Client: The target is a beta-hydroxyacyl-ACP dehydratase from Chromatiaceae, possibly just one domain: MTQQASIKIPADHPAFTGHFPGRPILPGVVLLDEAARCIAGALSLGPEPLWEISRLKFLRPALPGDQLDLRWSTTAAGDIRFRIERAGEALAEGVLRDATP

The starting antibody Fv is: VH: EVQLVESGGVLVKPGGSLKLSCAASGFTFSSSYMSWVRQTPEKRLEWVATILRKSGSTYYTDDVKGRFTVSRDNARNNLFLQMSHLRSEDTGIYYCSRVNFYGALDFWGRGTTLTVSS VL: DIQMTQSPTSLSVSVGETVTITCRISENIYNNLAWYQQKEGKSPQLLVYAYKNRLDGVPSRFSGSGSGTQYSLKINSLQSEDFGNYYCQHTYDTSATFGGGTKVEIK

Computed backbone of the complex, before any changes:
């Protein structure tokens, strides 16, 4: 079952408070944390589920003001395969594995 | 004052297991991204693992996947690294580090030394 | 994977000289680069993040510059306490890869 959600990267996100000449980007760790939290919320999981993230690929940076499309599906093994896109172009993808006891 | 104090590093034989701990103080630990970084005997720095703050999600360098587990106890301000199937290549100084919003390691602990040798 | 090449591997210099250390990256990291100093027997310490921003307390003789795939750390008028190892790190993605390091030692 494939599900979808949107992630908005606010232009005033705390990750942009430093000075970047030209074009600031969202650090990958912040993007990843936003995506994992979005999926947890959509699945109605507890407030702080534990994930191990694997098969990570960062293809393109997220930028201030971006409207991103997050898609995910659950594998037969119960893992979650996700992909983050901007206007059809992939920014990141990976696998979330449940690490809660 | 921010403090990070690692402990648990010892001499271990190949194939062994060990858990490292890091005690944090002087900042809001639960709001911080945290990492383990190791320094080889050749002085190379190698990132090992990161644990996120909002989701509690973890990710690892390829060399340690399936062997190492990073975890945190936010109530007690502790970060942990559970290691198994240790190899001689895992020998080094293990640092607990705080990750700022720019992905930089803005504070490092004193380190704890792991030696994996016959 | 993002490849990082730090140069030079070592420098032999005198107090008062100006030092430049360079980090080349295999792809654009959009200014997400950090510099660390490690003095003998100590843990690394952050000097510069987001390519040019000095951490509070870092002397102004340290400056970061660059863009795209090439970044530099400059130490103007090197002091005796500045000898040690220096590392760059990209902070663009979750790999958090470090450069190979530069040893700055007394001539």
């Amino acid at each position: 079952m494939t599900q979808q959600a949107s992630i908005k990267i606010p232009a005033d996100h705390p990750a942009f408070t430093g000075h970047f000449p030209g074009r600031p980007i969202l650090p990958g760790v912040v993007l990843l944390d936003e995506a994992a939290r979005c999926i947890a919320g959509a699945l109605s999981l507890g407030p702080e589920p534990l994930w191990e993230i694997s098969r990570l690929k960062f293809l393109r940076p997220a930028l201030p003001g971006d409207q991103l499309d997050l898609r995910w599906s659950t594998t037969a093994a119960g893992d979650i395969r996700f992909r983050i896109e901007r206007a059809g172009e992939a920014l990141a993808e990976g696998v979330l594995r449940d690490a809660t006891p | 004052e921010v403090q990070l104090v690692e402990s648990g590093g010892v001499l271990v034989k190949p194939g062994g297991s060990l858990k490292l701990s890091c005690a944090a103080s002087g900042f809001t630990f639960s709001s911080s991204y945290m990492s383990w970084v190791r320094q080889t005997p050749e002085k190379r720095l190698e990132w090992v693992a990161t644990i996120l703050r909002k989701s509690g999600s973890t990710y690892y360098t390829d060399d340690v996947k399936g062997r190492f587990t990073v975890s945190r106890d936010n109530a007690r301000n502790n970060l942990f690294l559970q290691m198994s199937h240790l190899r001689s290549e895992d020998t080094g100084i293990y640092y607990c580090s705080r990750v700022n919003f720019y992905g930089a390691l803005d504070f490092w602990g004193r380190g704890t030394t792991l030696t994996v040798s016959s | 994977d993002i490849q990082m090449t730090q140069s030079p591997t070592s420098l032999s210099v005198s107090v008062g000289e100006t030092v430049t250390i360079t980090c080349r990256i295999s792809e654009n990291i959009y200014n997400n680069l950090a510099w660390y100093q490690q003095k003998e027997g100590k843990s690394p310490q952050l000097l510069v993040y987001a390519y040019k921003n000095r951490l509070d307390g870092v002397p102004s003789r340290f400056s970061g510059s660059g863009s795209g795939t090439q970044y530099s750390l400059k130490i103007n008028s090197l002091q005796s306490e500045d000898f040690g190892n220096y590392y760059c790190q990209h902070t663009y993605d979750t790999s958090a890869t470090f450069g190979g390091g530069t040893k700055v030692e007394i001539k």

Where does it sit?

Consultant: Across the helical stretch around D33, the W51–I53 strand and loops bearing F20, I25 and F58. Antibody residues carry HC or LC, for heavy or light chain, and are numbered sequentially along each; unprefixed residues are the target's. All structures and binding changes here are computed, not measured.

Client: What happens with HC Y33E and LC N53V?

Consultant: The predicted effect is strongly negative. HC Y33 lies against V29 and V30 and hydrogen-bonds to D33, while LC N53 only grazes H19. Glutamate might repel D33, but the mutant cannot be reliably placed.

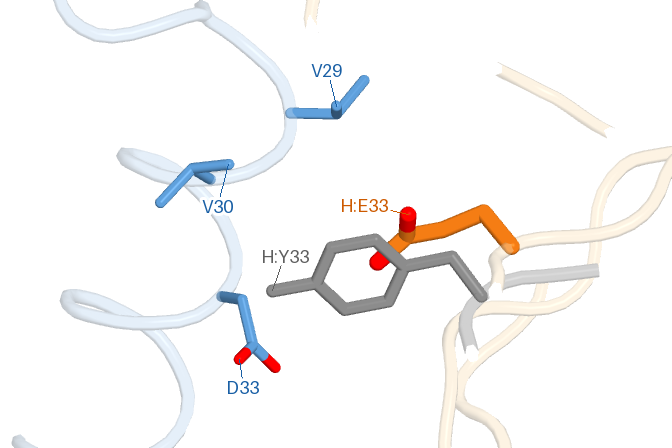
HC Y33E beside V29, V30 and D33, with the old side chain gray, the new orange and target residues blue. In every panel, a dashed line is a polar contact in that particular model; the text counts only contacts that most of the models share.

Client: And HC Y33H, HC F101Y and LC Y92L?

Consultant: Again the prediction is strongly negative, and the pose is uncertain. The original rings cover V29/V30, P14/A15 and I25 respectively, so several hydrophobic contacts may suffer together.

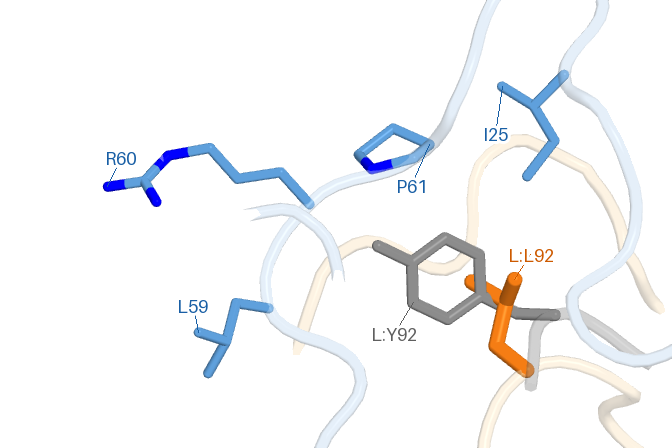
LC Y92L, laid onto the earlier pose, near I25 and P61.

Client: LC Y51W alone?

Consultant: The predicted effect is neutral. Neither ring holds a steady target contact, and LC N32 loses I25. The starting design stays.

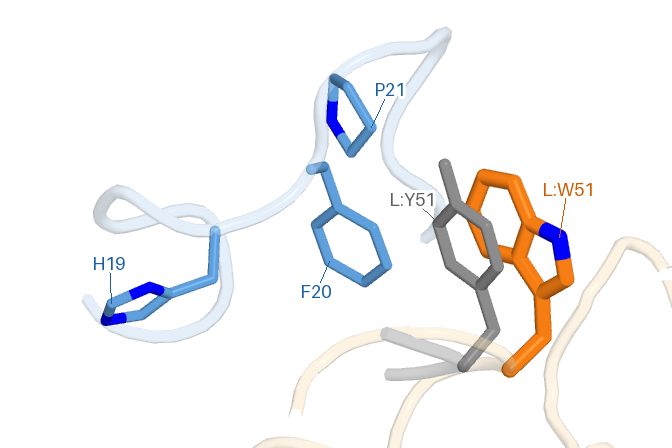
LC Y51W near H19, F20 and P21.

Client: What about HC S55P, HC S57A and LC N32L?

Consultant: The predicted effect is positive, making this the best design so far. Proline settles against R37, A40, P47 and P49, where serine was loose. Alanine keeps I53, leucine adds F20 and P27 to I25, and HC G56 gains backbone hydrogen bonds with P49 and W51. Better nonpolar coverage plausibly helps, though no replacement is isolated.

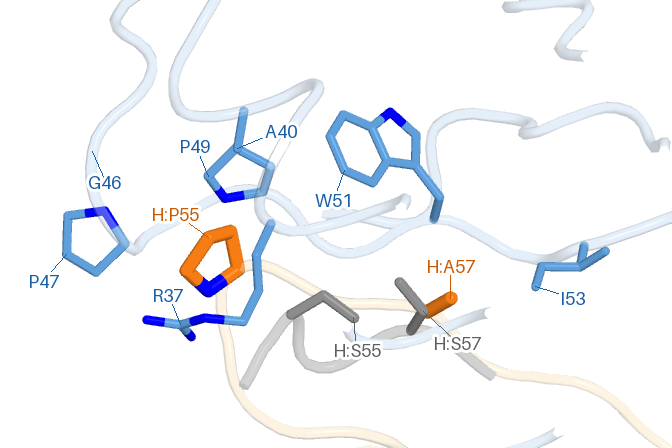
HC S55P and HC S57A near A40, P49, W51 and I53.

Client: On that design, HC Y102F, LC Y30Q and LC Y92R?

Consultant: This mutant is predicted neutral and is dropped. Phenylalanine keeps F20 but loses the hydrogen bond to T17's backbone, glutamine loses P61, and arginine gives up I25 and the backbone bond with G28. The contacts don't explain why that costs so little.

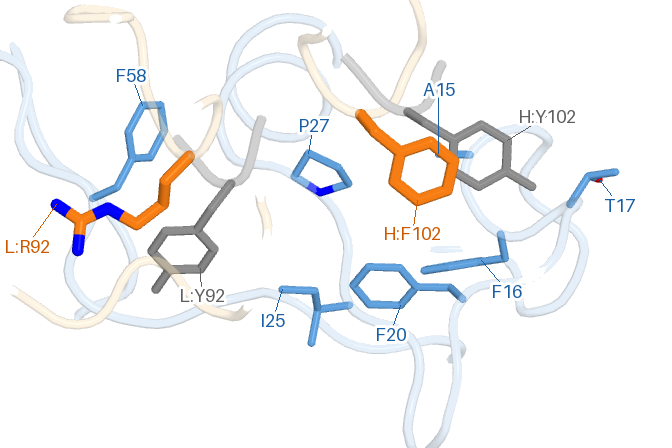
HC Y102F and LC Y92R near T17, F20 and I25.

Client: HC T58A by itself?

Consultant: Its predicted effect is positive, and it carries forward. Threonine's L50 contact and extra hydrogen bond to W51 go, but backbone pairing with W51 and I53 remains, and HC A57 now meets W51. A smaller side chain may let the strands fit better.

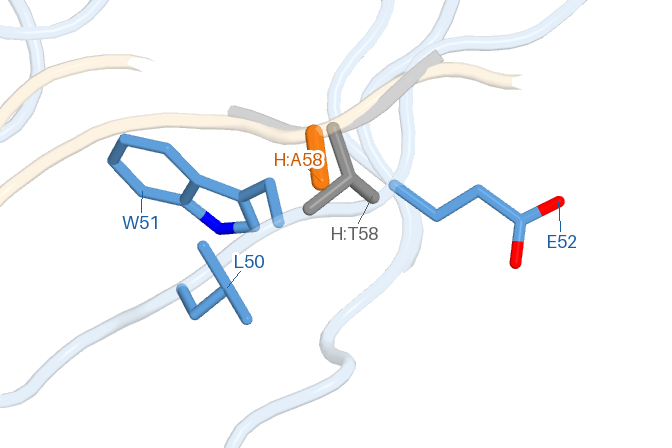
HC T58A beside L50, W51 and E52.

Client: How do HC R53F, HC P55L and LC Y30R fare?

Consultant: Their predicted effect is strongly negative. Phenylalanine forfeits a salt bridge with D33, and LC R30 loses P61. Leucine reaches A36 and W51, but HC G56 loses its backbone bonds. The missing salt bridge is a plausible cause.

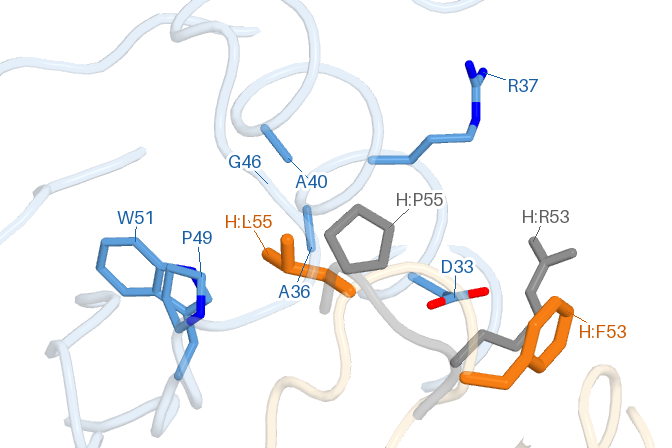
HC P55L and HC R53F near D33, A36, R37 and W51.

Client: HC G56S with HC F101E?

Consultant: The prediction is neutral, so neither stays. Serine preserves the backbone bonds and adds L50, while glutamate keeps A15 but loses P14. Gain and loss may cancel.

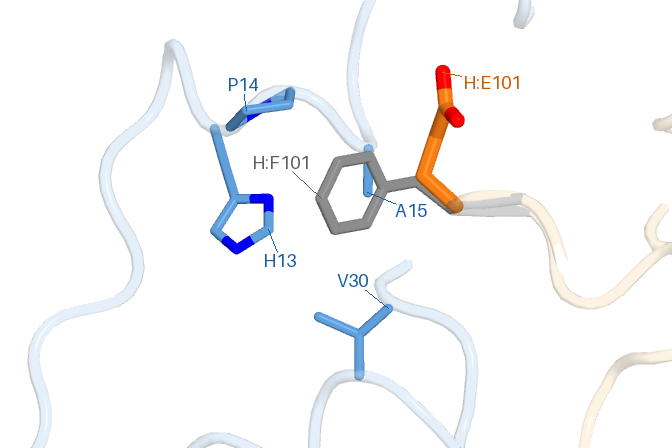
HC F101E near P14 and A15.

Client: And HC G56N with HC A58T?

Consultant: Here the predicted effect is negative. Asparagine adds L50 and a hydrogen bond to E48, and threonine regains its bond to W51, but HC I51 loses L50. Undoing the favorable alanine may outweigh the extra hydrogen bonds.

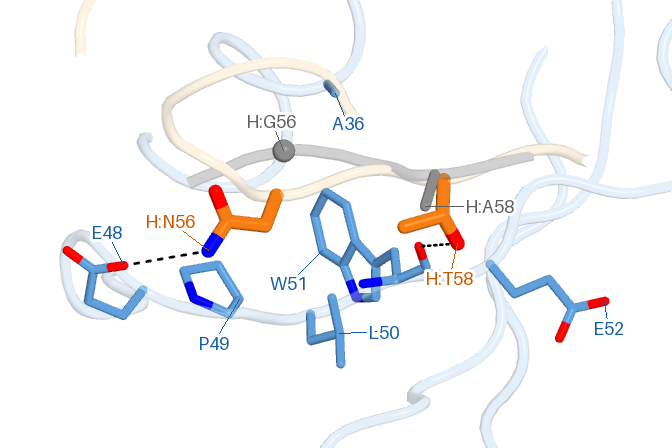
HC G56N and HC A58T near E48, L50 and W51.

Client: What of HC A57Q, LC Y51L and LC T94L?

Consultant: The predicted effect is strongly negative, leaving no dependable pose. The original residues touch W51/I53, P21 and L32/L56 respectively. Glutamine could crowd the paired strands, but that is conjecture.

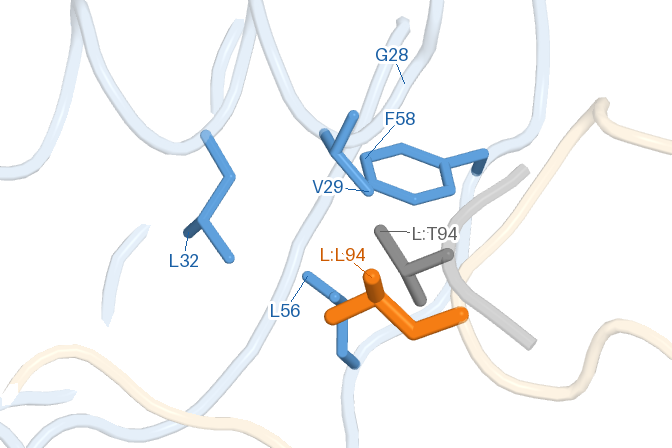
LC T94L near V29, L32 and L56.

Client: HC K54R and HC Y102N?

Consultant: A positive predicted effect makes this the best design so far. Arginine sits loosely, without lysine's salt bridge to E48. Asparagine leaves A15 and F20, keeps the bond to T17's backbone and adds one to H19. A compact polar group may suit that loop, though the contacts don't clearly explain the gain.

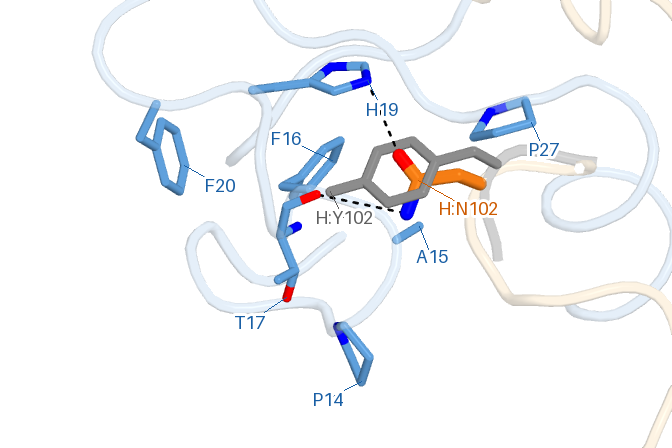
HC Y102N near T17, H19 and F20.

Client: Then HC L52F, HC G56V and HC A58R?

Consultant: The prediction is negative. Phenylalanine adds V29 and I53, valine meets L50, and arginine forms a salt bridge with E52. However, HC A57 loses W51 and HC Y59 loses L32, so larger side chains may disturb their neighbors.

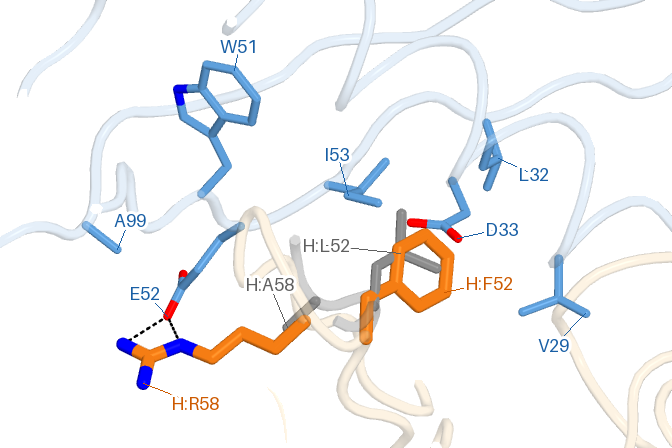
HC L52F and HC A58R near V29, E52 and I53.

Client: And HC R53N, HC F101T and HC G103D?

Consultant: That mutant is predicted strongly negative. Asparagine trades the D33 salt bridge for a hydrogen bond to R37, threonine loses P14, and aspartate puts charge against nonpolar V29. Since losing P14 is tolerated in an earlier mutant, the charge changes look likelier causes.

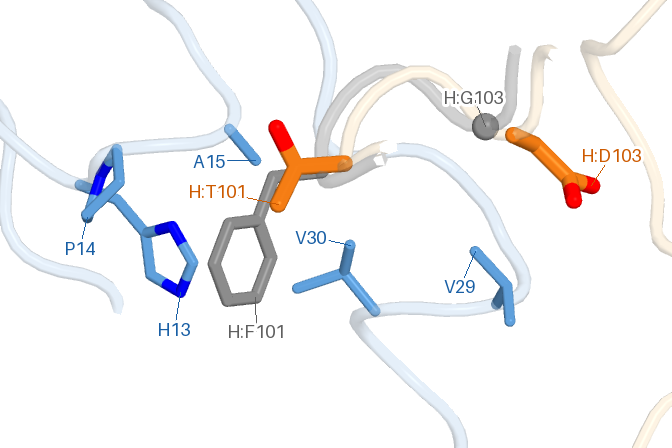
HC F101T and HC G103D near P14, A15 and V29.

Client: HC L52H, HC R54M and HC P55W?

Consultant: The predicted effect is strongly negative. Histidine hydrogen-bonds to D33 but brings polarity against L32, and methionine only brushes P47. Tryptophan loses proline's P49 and W51 contacts, and HC G56 loses its P49 bond, suggesting that bulk displaces the loop.

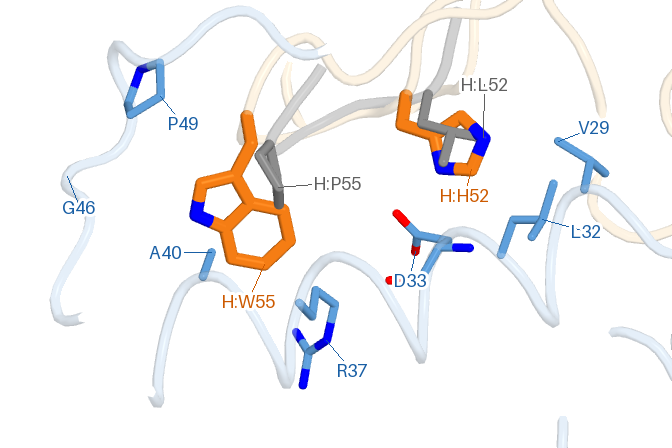
HC P55W and HC L52H near L32, D33, R37 and A40.

Client: What about HC P55L, LC D93I and LC T94I?

Consultant: Together their predicted effect is positive, and all are kept. Leucine leaves R37 and P49, reaches L45 and forms a backbone bond with W51. LC I93 retains F58, while LC I94 keeps L32 and trades G28 and L56 for V29. HC P55L also appears in a strongly negative mutant, so its companions probably matter.

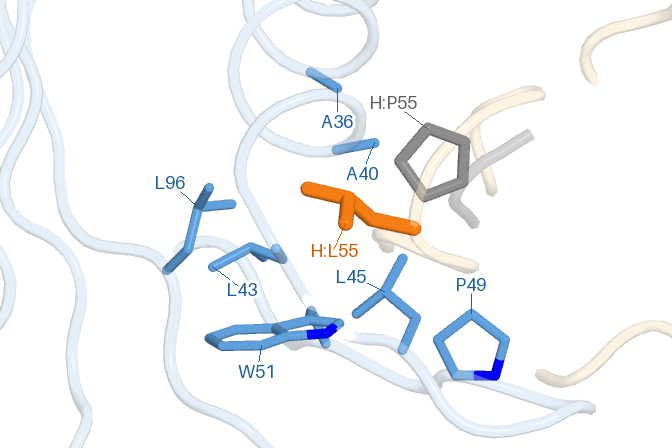
HC P55L near A36, A40, L45 and W51.

Client: Which design is best overall?

Consultant: That one, with predicted binding far better than the start: VH: EVQLVESGGVLVKPGGSLKLSCAASGFTFSSSYMSWVRQTPEKRLEWVATILRRLGAAYYTDDVKGRFTVSRDNARNNLFLQMSHLRSEDTGIYYCSRVNFNGALDFWGRGTTLTVSS VL: DIQMTQSPTSLSVSVGETVTITCRISENIYNLLAWYQQKEGKSPQLLVYAYKNRLDGVPSRFSGSGSGTQYSLKINSLQSEDFGNYYCQHTYIISATFGGGTKVEIK

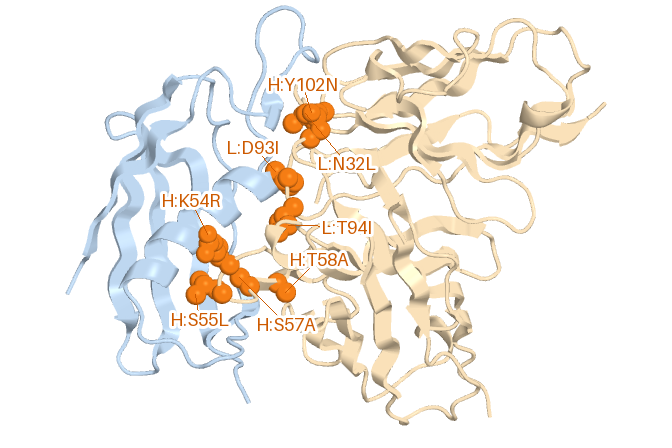
The final complex, target pale blue and binder pale orange, with side chains changed from the start as orange spheres.

Client: So what does this target want?

Consultant: The predictions favor backbone pairing with W51 and I53, with small alanines at HC 57 and HC 58. They favor HC R53 opposite D33, leucines at HC 52 and HC 55, and aromatic HC Y33 over V29 and V30. Nonpolar LC 32, LC 93 and LC 94 and polar HC N102 also appear suitable, though only tested in combinations. The predictions suggest avoiding loss of the D33 salt bridge, acidic groups near V29 and D33, tryptophan at HC 55, and bulk along the paired strand, even when it adds contacts.